Client: A tryptophan sits in a helix at this site on a bacterial carbonic anhydrase, with prolines in a loop nearby. How does a nanobody engage it?

The target is: MQTIEKLLLENKAWAAEKVIDDPAFFKRLENVQKPEFLWIGCSDSRVPANEITQTLPGEIFVHRNIANLVIEDDVNALSVLEYAVVHLKVKHVIVCGHYNCGGVKAAMTDQSFGIIDGWIKGIKDLYEENRKEIDALENETDRVNRLVEHNVRKQVLTLAKTATIQKTWAREERPHIHGWVYGLKDGLIKQIFSLAPPVKSLDYQVV

The starting nanobody is: EVQLVESGGGLVQAGGSLRLSCVASGIPLNEVSVAWYRQPPGNERDWVATILSKSGDYADSVKGRFTVSRDNAKNTLYLQMNSLEPEDTATYYCWDIIRQIWGQGTLVTVSS

Predicted starting complex, target first:
Amino acid sequence: MQTIEKLLLENKAWAAEKVIDDPAFFKRLENVQKPEFLWIGCSDSRVPANEITQTLPGEIFVHRNIANLVIEDDVNALSVLEYAVVHLKVKHVIVCGHYNCGGVKAAMTDQSFGIIDGWIKGIKDLYEENRKEIDALENETDRVNRLVEHNVRKQVLTLAKTATIQKTWAREERPHIHGWVYGLKDGLIKQIFSLAPPVKSLDYQVV
Amino acid sequence: EVQLVESGGGLVQAGGSLRLSCVASGIPLNEVSVAWYRQPPGNERDWVATILSKSGDYADSVKGRFTVSRDNAKNTLYLQMNSLEPEDTATYYCWDIIRQIWGQGTLVTVSS
Repeated sequence: MQTIEKLLLENKAWAAEKVIDDPAFFKRLENVQKPEFLWIGCSDSRVPANEITQTLPGEIFVHRNIANLVIEDDVNALSVLEYAVVHLKVKHVIVCGHYNCGGVKAAMTDQSFGIIDGWIKGIKDLYEENRKEIDALENETDRVNRLVEHNVRKQVLTLAKTATIQKTWAREERPHIHGWVYGLKDGLIKQIFSLAPPVKSLDYQVV
Repeated sequence: EVQLVESGGGLVQAGGSLRLSCVASGIPLNEVSVAWYRQPPGNERDWVATILSKSGDYADSVKGRFTVSRDNAKNTLYLQMNSLEPEDTATYYCWDIIRQIWGQGTLVTVSS
């Protein structure tokens, strides 16, 4: 049996098992999409959102790209954000990077990788902005991982500045924005940074 | 400790202009991520504008009339408001997105 054919057979088995466990499983999903989360993660094959959080289809709205970037004029990521926040009304937006990220490593070298060079330019800039701190770390793994954390923080800040988030935060107590980093060596998620919607109560005087 | 202080509000006739200032203290301005909000009397707060790295982003209701800028030497952010309308009457706040810190606000009243 060819490897690609195996994927289709495994899909049939998976669907059958879902129906056995819960006959209404696919019927509930057919007409309703109400995730509470938007996940912005890396395309790295080792970091699938649903599997590492033990969530089911329909629970997480997902966007993935190289190095989990949110770029100010990237219509792709911004369209996903608008749909999730304005239309699906997610309560949380998660930027989830991962340690030992290939895109982050690439940004720390002078080597050219083709089209991806333009994509990761913001990470190169971030490295230069933080070079003194990062280069003071003794080993390369620690340097890469510190830049991974800076990158996640930067994407959370970029999300917060978007018109979509600012308009929503003006009127609603959602979404909360989270910066997470997944550890490839232990499978655990570390929370690096978060931003909450602003407090609404400025139009009254207590004293 | 970080503080934001707005100033420049006042009474102005429709069609007029005002420039609001937001002075940051306790932190360099390049480390402050600021949005401008406003709250009309008796109504909910609205987003007005956000200062981006090289430009600004604006609510549709103020686009083309309002401009944001910064002066790092004075540690000050500005909101230039032109062609003011009575609907622009509100208390205007600057807000540090990262630290979740509001200024105390400055009242703008636009008379017809």

Consultant: Every structure and outcome here is computed, and none is measured. Numbering runs sequentially along each chain, without an antibody scheme. The residues I number above 112 are the target's, as is E72; the rest are the binder's.

That tryptophan is W169, and the binder's W95 lies against it and P198. Framework residues Y37, W47 and D46 meet the same helix, D46 forming a salt bridge with R171. T50 in CDR2 and I97 in CDR3 rest on K161. Each mutant is built on the running best and compared with it.

Client: How does L52I/D57E/I97L fare?

Consultant: It ranks lower, so the start stays. Originally, L52 and D57 in CDR2 only graze the target, while I97 leans on K161. These conservative substitutions shift branching or add length, yet the mutant has no reliable pose, so contacts cannot explain the drop.

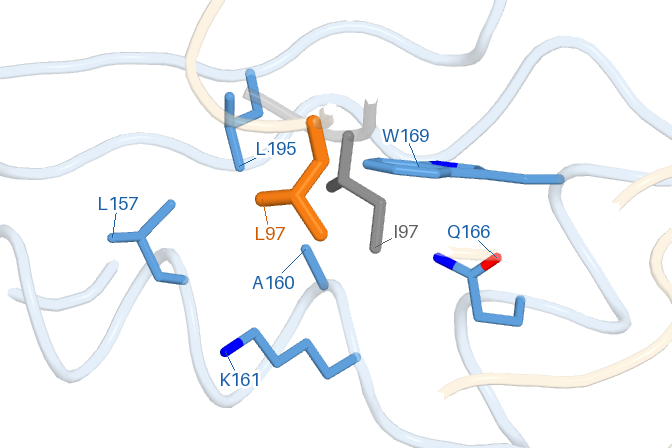
I97L near the target's A160, K161 and W169, with the old side chain gray, the new one orange and target residues blue. These views use one predicted model apiece and draw its polar contacts as dashes; the text follows the consensus of the predictions, so the two can differ.

Client: And T50L/L52F/W95G/Q100N?

Consultant: Predicted binding is weaker, and the mutant is set aside. Its placement is uncertain. Glycine removes the ring that covers W169 and P198, and asparagine shortens the CDR3 side chain at 100, where glutamine hydrogen-bonds to the A196 backbone. Either could matter, as could extra bulk near K161.

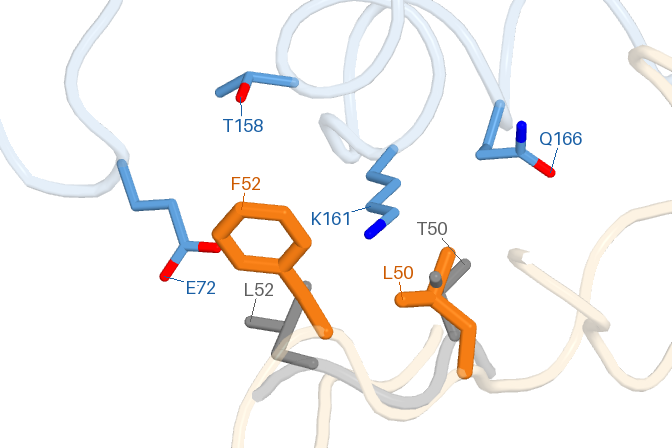
L52F and T50L with the target's E72, T158 and K161.

Client: What about S33G/T50S/D57G?

Consultant: It ranks about level, and the start remains the running best. G33 in CDR1 skims K161 as serine does, S50 keeps threonine's packing there, and G57 loses a faint touch on A163. The binder gains a K54 backbone hydrogen bond to E72, a D60 salt bridge with K167 and I97 contact with A160, without net benefit. Smaller side chains seem tolerated here.

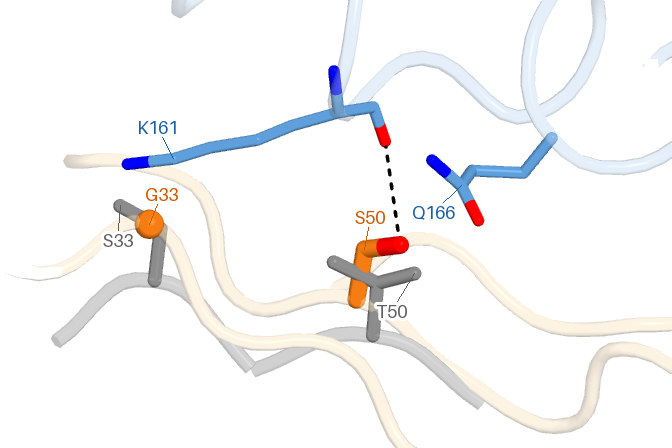
T50S and S33G beside the target's K161 and Q166.

Client: What happens with T50D/D57L/W95R/I98Y?

Consultant: This is expected to be a much weaker binder, and it is dropped. No dependable pose emerges. Charges replace T50 and W95, which pack on K161 and the W169 patch, and a large ring replaces I98 in CDR3, beside L157. Burying charge is costly, which may contribute, but no substitution is isolated.

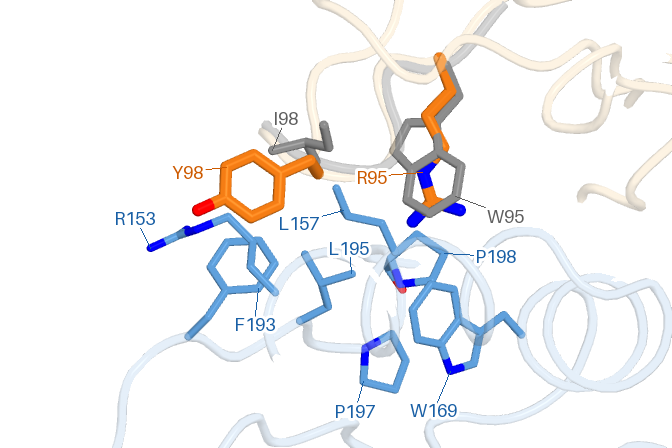
I98Y and W95R among the target's L157, W169, F193 and P198.

Client: How does L29A/D57T/I98T compare?

Consultant: It ranks higher and becomes the running best. Position 29 in CDR1 has no lasting target contact either way. T57 sheds a negative charge and brushes K161 as well as A163. T98 trades firm contact with L157 for light touches on L157, F193 and L195, and the S53 backbone gains a hydrogen bond to E72. The loops may settle more comfortably, though the credit belongs to the set.

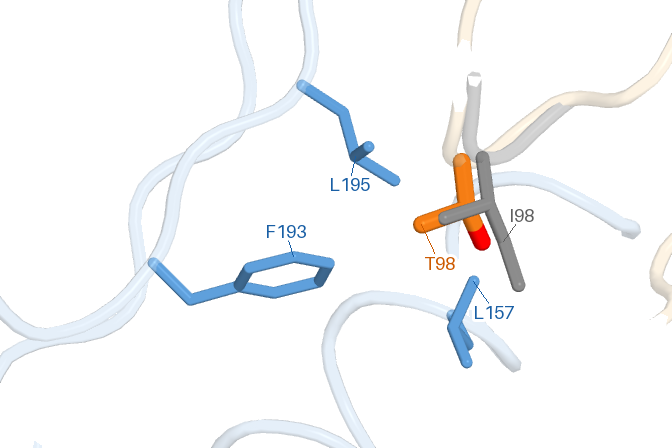
I98T with the target's L157, F193 and L195.

Client: And A35R/S53R/T57S?

Consultant: Predicted binding is far weaker, so none is kept. In the running best, A35 in CDR1 sits just within reach of Q166, and S53 in CDR2 hydrogen-bonds to E72. Arginine might pair with that glutamate, but it needs room and brings positive charge toward K161. With no trustworthy pose, crowding and repulsion remain guesses.

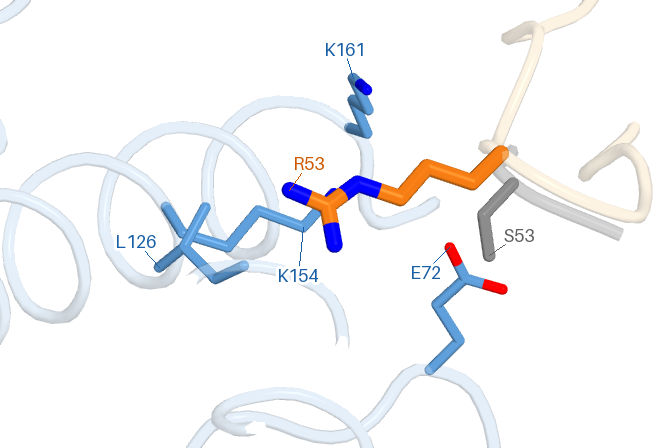
S53R near the target's E72, K154 and K161.

Client: What does A35V/T50D/L52F/T98N do?

Consultant: It ranks far lower and is discarded. T50 and L52 both pack on K161 beforehand, L52 also on E72, while the mutant cannot be placed with confidence. Aspartate at 50 again brings no rescue despite the nearby lysine, perhaps because it suits the lysine's hydrocarbon stem poorly. The other substitutions cloud that reading.

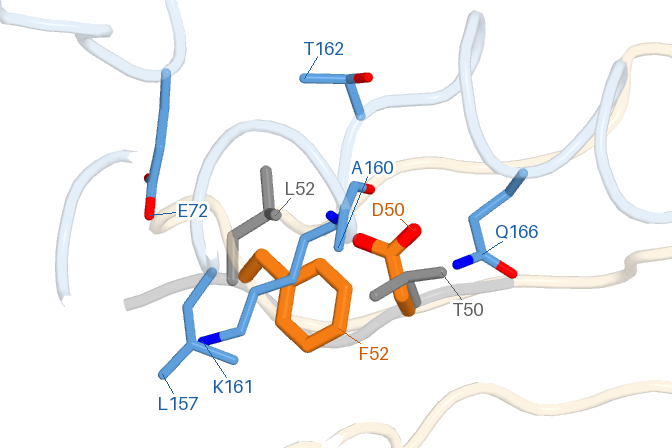
L52F and T50D around the target's E72, L157 and K161.

Client: What about I97M alone?

Consultant: Predicted binding is essentially unchanged, so isoleucine stays. The flexible methionine rests on A160 instead of K161. The binder's T98 settles against L195, but the S53 backbone bond to E72 disappears. These gains and losses plausibly cancel.

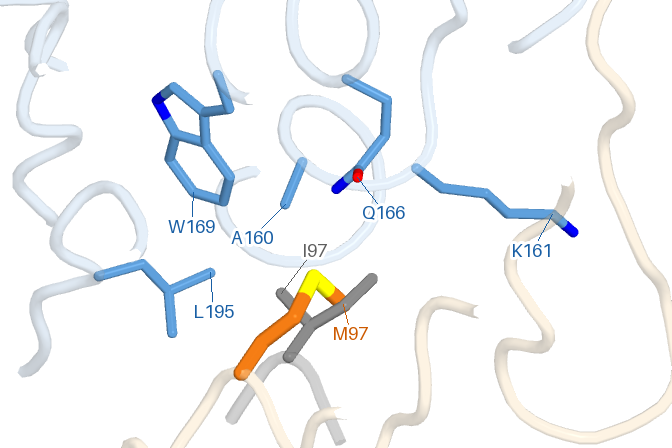
I97M with the target's A160, K161 and L195.

Client: And L52V alone?

Consultant: This mutant is expected to be a stronger binder, and it is the new running best. Valine keeps leucine's contact with K161 but gives up E72. S53 loses its bonds to E72 and I97 leaves K161, while S55 in CDR2 now hydrogen-bonds to that lysine. In the framework, E44 packs on R171 and R45 bonds to the A170 backbone. I infer that the shorter side chain lets the whole nanobody reseat.

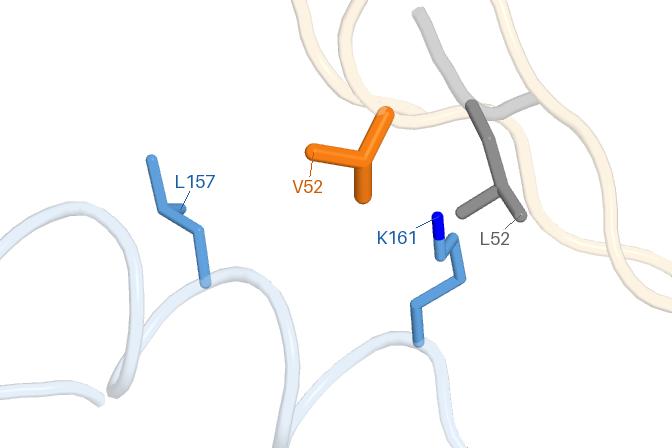
L52V beside the target's L157 and K161.

Client: How does N30S/V32L/G56T/I97M fare?

Consultant: Predicted binding is stronger, and all four substitutions carry forward. Positions 30 and 32 in CDR1 and 56 in CDR2 have no steady hold on the target, before or after. I97 by now lies on L195; methionine keeps that contact and reaches W169, whose ring suits a pliable, sulfur-bearing chain. S55 also packs on K161. Since I97M alone was neutral earlier, any benefit from it may depend on V52, or the others may help by shaping the loops.

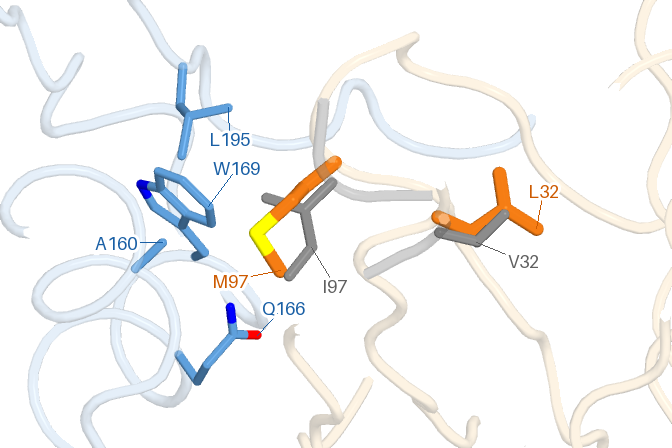
I97M and V32L, shown with the target's A160, W169 and L195.

Client: What comes of S55N/W95Q/M97I/T98M?

Consultant: It ranks much lower, leaving the running best in place. Its pose is unresolved. It alters S55, which bonds to E72 and K161, and the CDR3 residues covering W169, F193, L195, P197 and P198. Polar glutamine is probably a poor stand-in for tryptophan against those rings, though it cannot take sole blame.

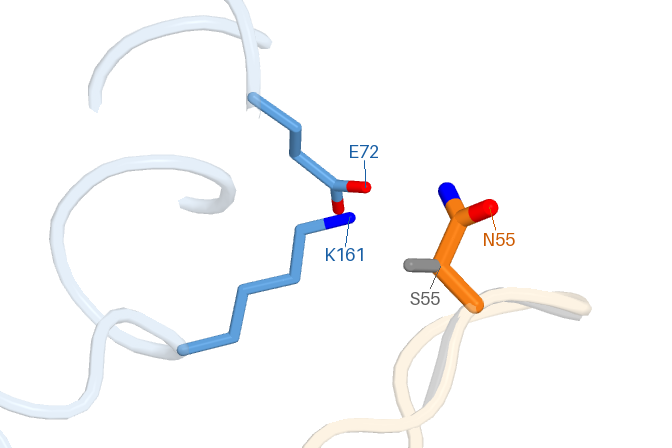
S55N near the target's E72 and K161.

Client: And V52W/T57E/T98V?

Consultant: It is expected to be a far weaker binder and is not kept. W52 still contacts L157 and K161, as valine does. But E57 only grazes K161, losing threonine's packing and hydrogen bond to its backbone. V98 swaps snug contact with F193 and L195 for glancing ones with R153, L157 and L195. W95 also leaves P197, and M97 leaves L195. The bulky tryptophan may be wedging the surfaces apart.

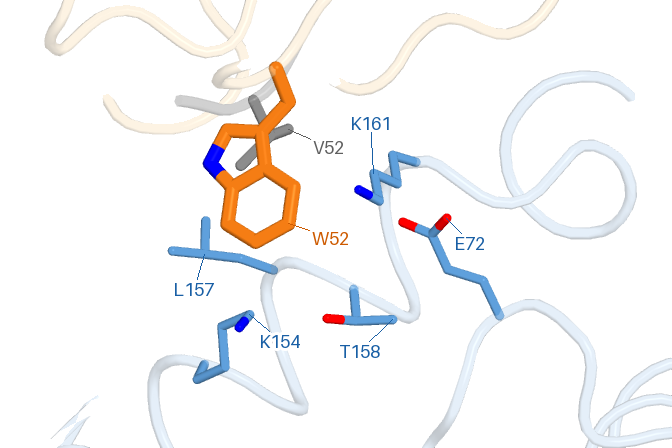
V52W among the target's E72, L157, T158 and K161.

Client: What about S55N/W95K/M97V?

Consultant: Predicted binding is much weaker, so the running best holds. No credible pose is available. Lysine puts a charge where W95 meets W169, P197 and P198, and valine is shorter than the methionine spanning W169 and L195. Both seem ill matched to this nonpolar patch, and N55 may also disturb serine's hydrogen bonds.

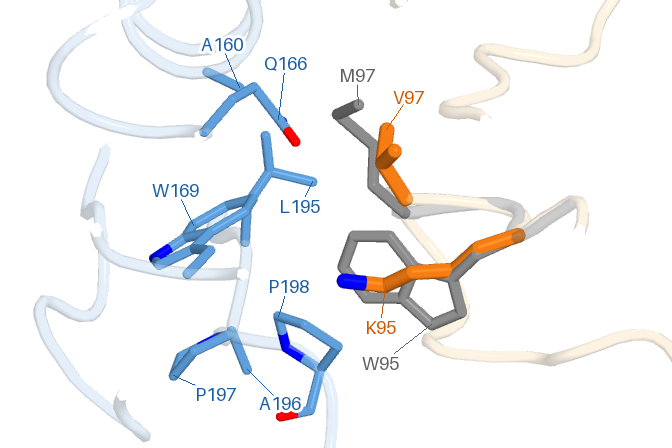
W95K and M97V facing the target's W169, L195 and P198.

Client: How does V52I/T57S/W95F compare?

Consultant: This one ranks lower and is left behind. I52 keeps valine's contacts with L157 and K161, and S57 keeps threonine's packing and backbone bond at K161. F95, however, holds only P198, losing W169 and P197, while M97 slips off L195. That points toward the smaller ring, suggesting aromatic character alone is insufficient, though the substitution is not isolated.

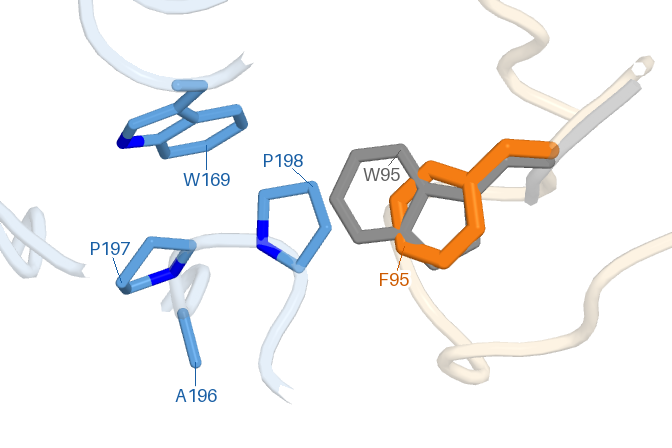
W95F with the target's W169, P197 and P198.

Client: And S55Y?

Consultant: Predicted binding is far weaker, and serine stays. Tyrosine still packs on K161 but loses the hydrogen bonds to E72 and K161. Both side chains carry a hydroxyl, but tyrosine's sits much farther from the backbone, probably overshooting those partners. This substitution alone accounts for the drop.

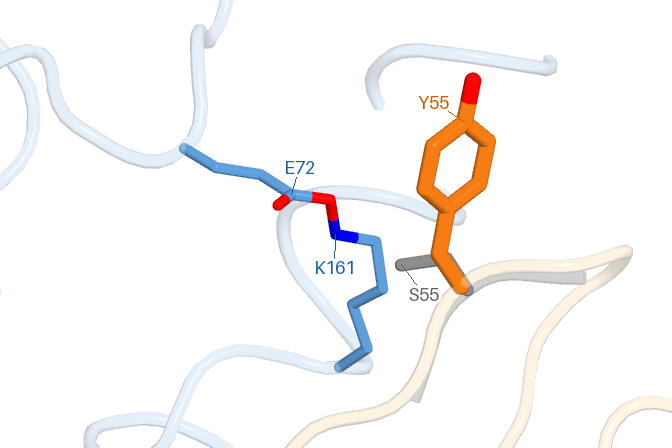
S55Y beside the target's E72 and K161.

Client: What does T98I do?

Consultant: It ranks about the same, so threonine is retained. Isoleucine keeps F193 and exchanges L195 for L157. Either branched side chain appears to fit, so the hydroxyl seems dispensable. It also cautions against crediting the earlier gain to I98T.

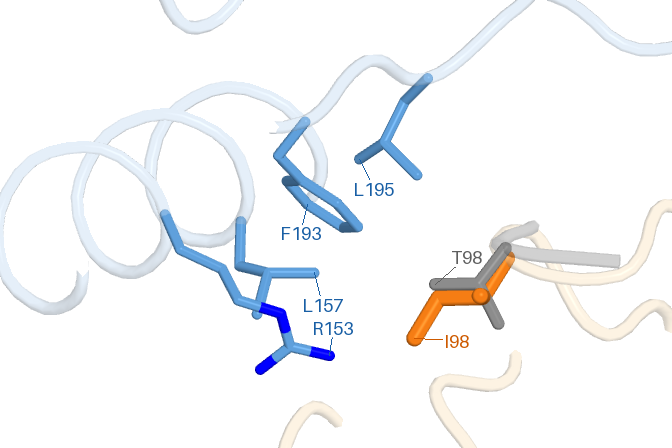
T98I among the target's L157, F193 and L195.

Client: And T57D/M97Y/Q100I?

Consultant: It is expected to be a much weaker binder and is not adopted. Its position on the target is doubtful, so I can only reason from the old contacts. Aspartate puts a charge near the K161 backbone, where T57 bonds. Tyrosine is stiffer than methionine against W169 and L195, and isoleucine cannot supply glutamine's side-chain hydrogen bond to A196.

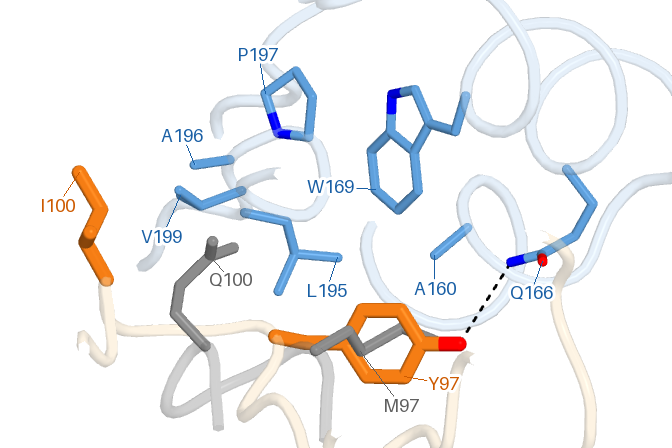
M97Y and Q100I near the target's W169, L195 and A196.

Client: Which design is best overall?

Consultant: The one carrying L29A/N30S/V32L/L52V/G56T/D57T/I97M/I98T. It ranks far higher than the start, with a confidently predicted interface, although real binding is unknown.

Its sequence is: EVQLVESGGGLVQAGGSLRLSCVASGIPASELSVAWYRQPPGNERDWVATIVSKSTTYADSVKGRFTVSRDNAKNTLYLQMNSLEPEDTATYYCWDMTRQIWGQGTLVTVSS

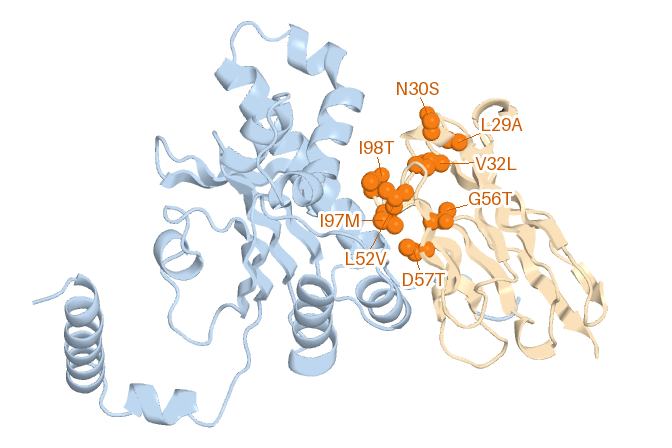
The whole final complex, with the target pale blue, the binder pale orange and side chains that differ from the start as orange spheres.

Client: So what does this target want from a binder?

Consultant: Around the target's K161, the predictions favor compact, uncharged side chains: threonine or serine at 50, valine at 52, serine at 55 to bond with E72 and K161, and threonine at 57 to bond with the lysine's backbone. Valine at 52 and serine at 55 have the clearest support, from single substitutions.

On the nonpolar patch from W169 to P198, they favor tryptophan at 95, methionine at 97 alongside V52, and threonine or isoleucine at 98 against F193, with Q100 bonding to the A196 backbone. The framework supplies the rest: Y37 and W47 at Q166, E44, R45 and D46 at R171, and W102 on P198. Those residues are never varied, so their requirements are untested.

The predictions disfavor tyrosine at 55. On evidence from combined substitutions only, they also argue against replacing W95, placing large rings at 52, putting acids at 50 or 57, and crowding 35 or 53 with arginine.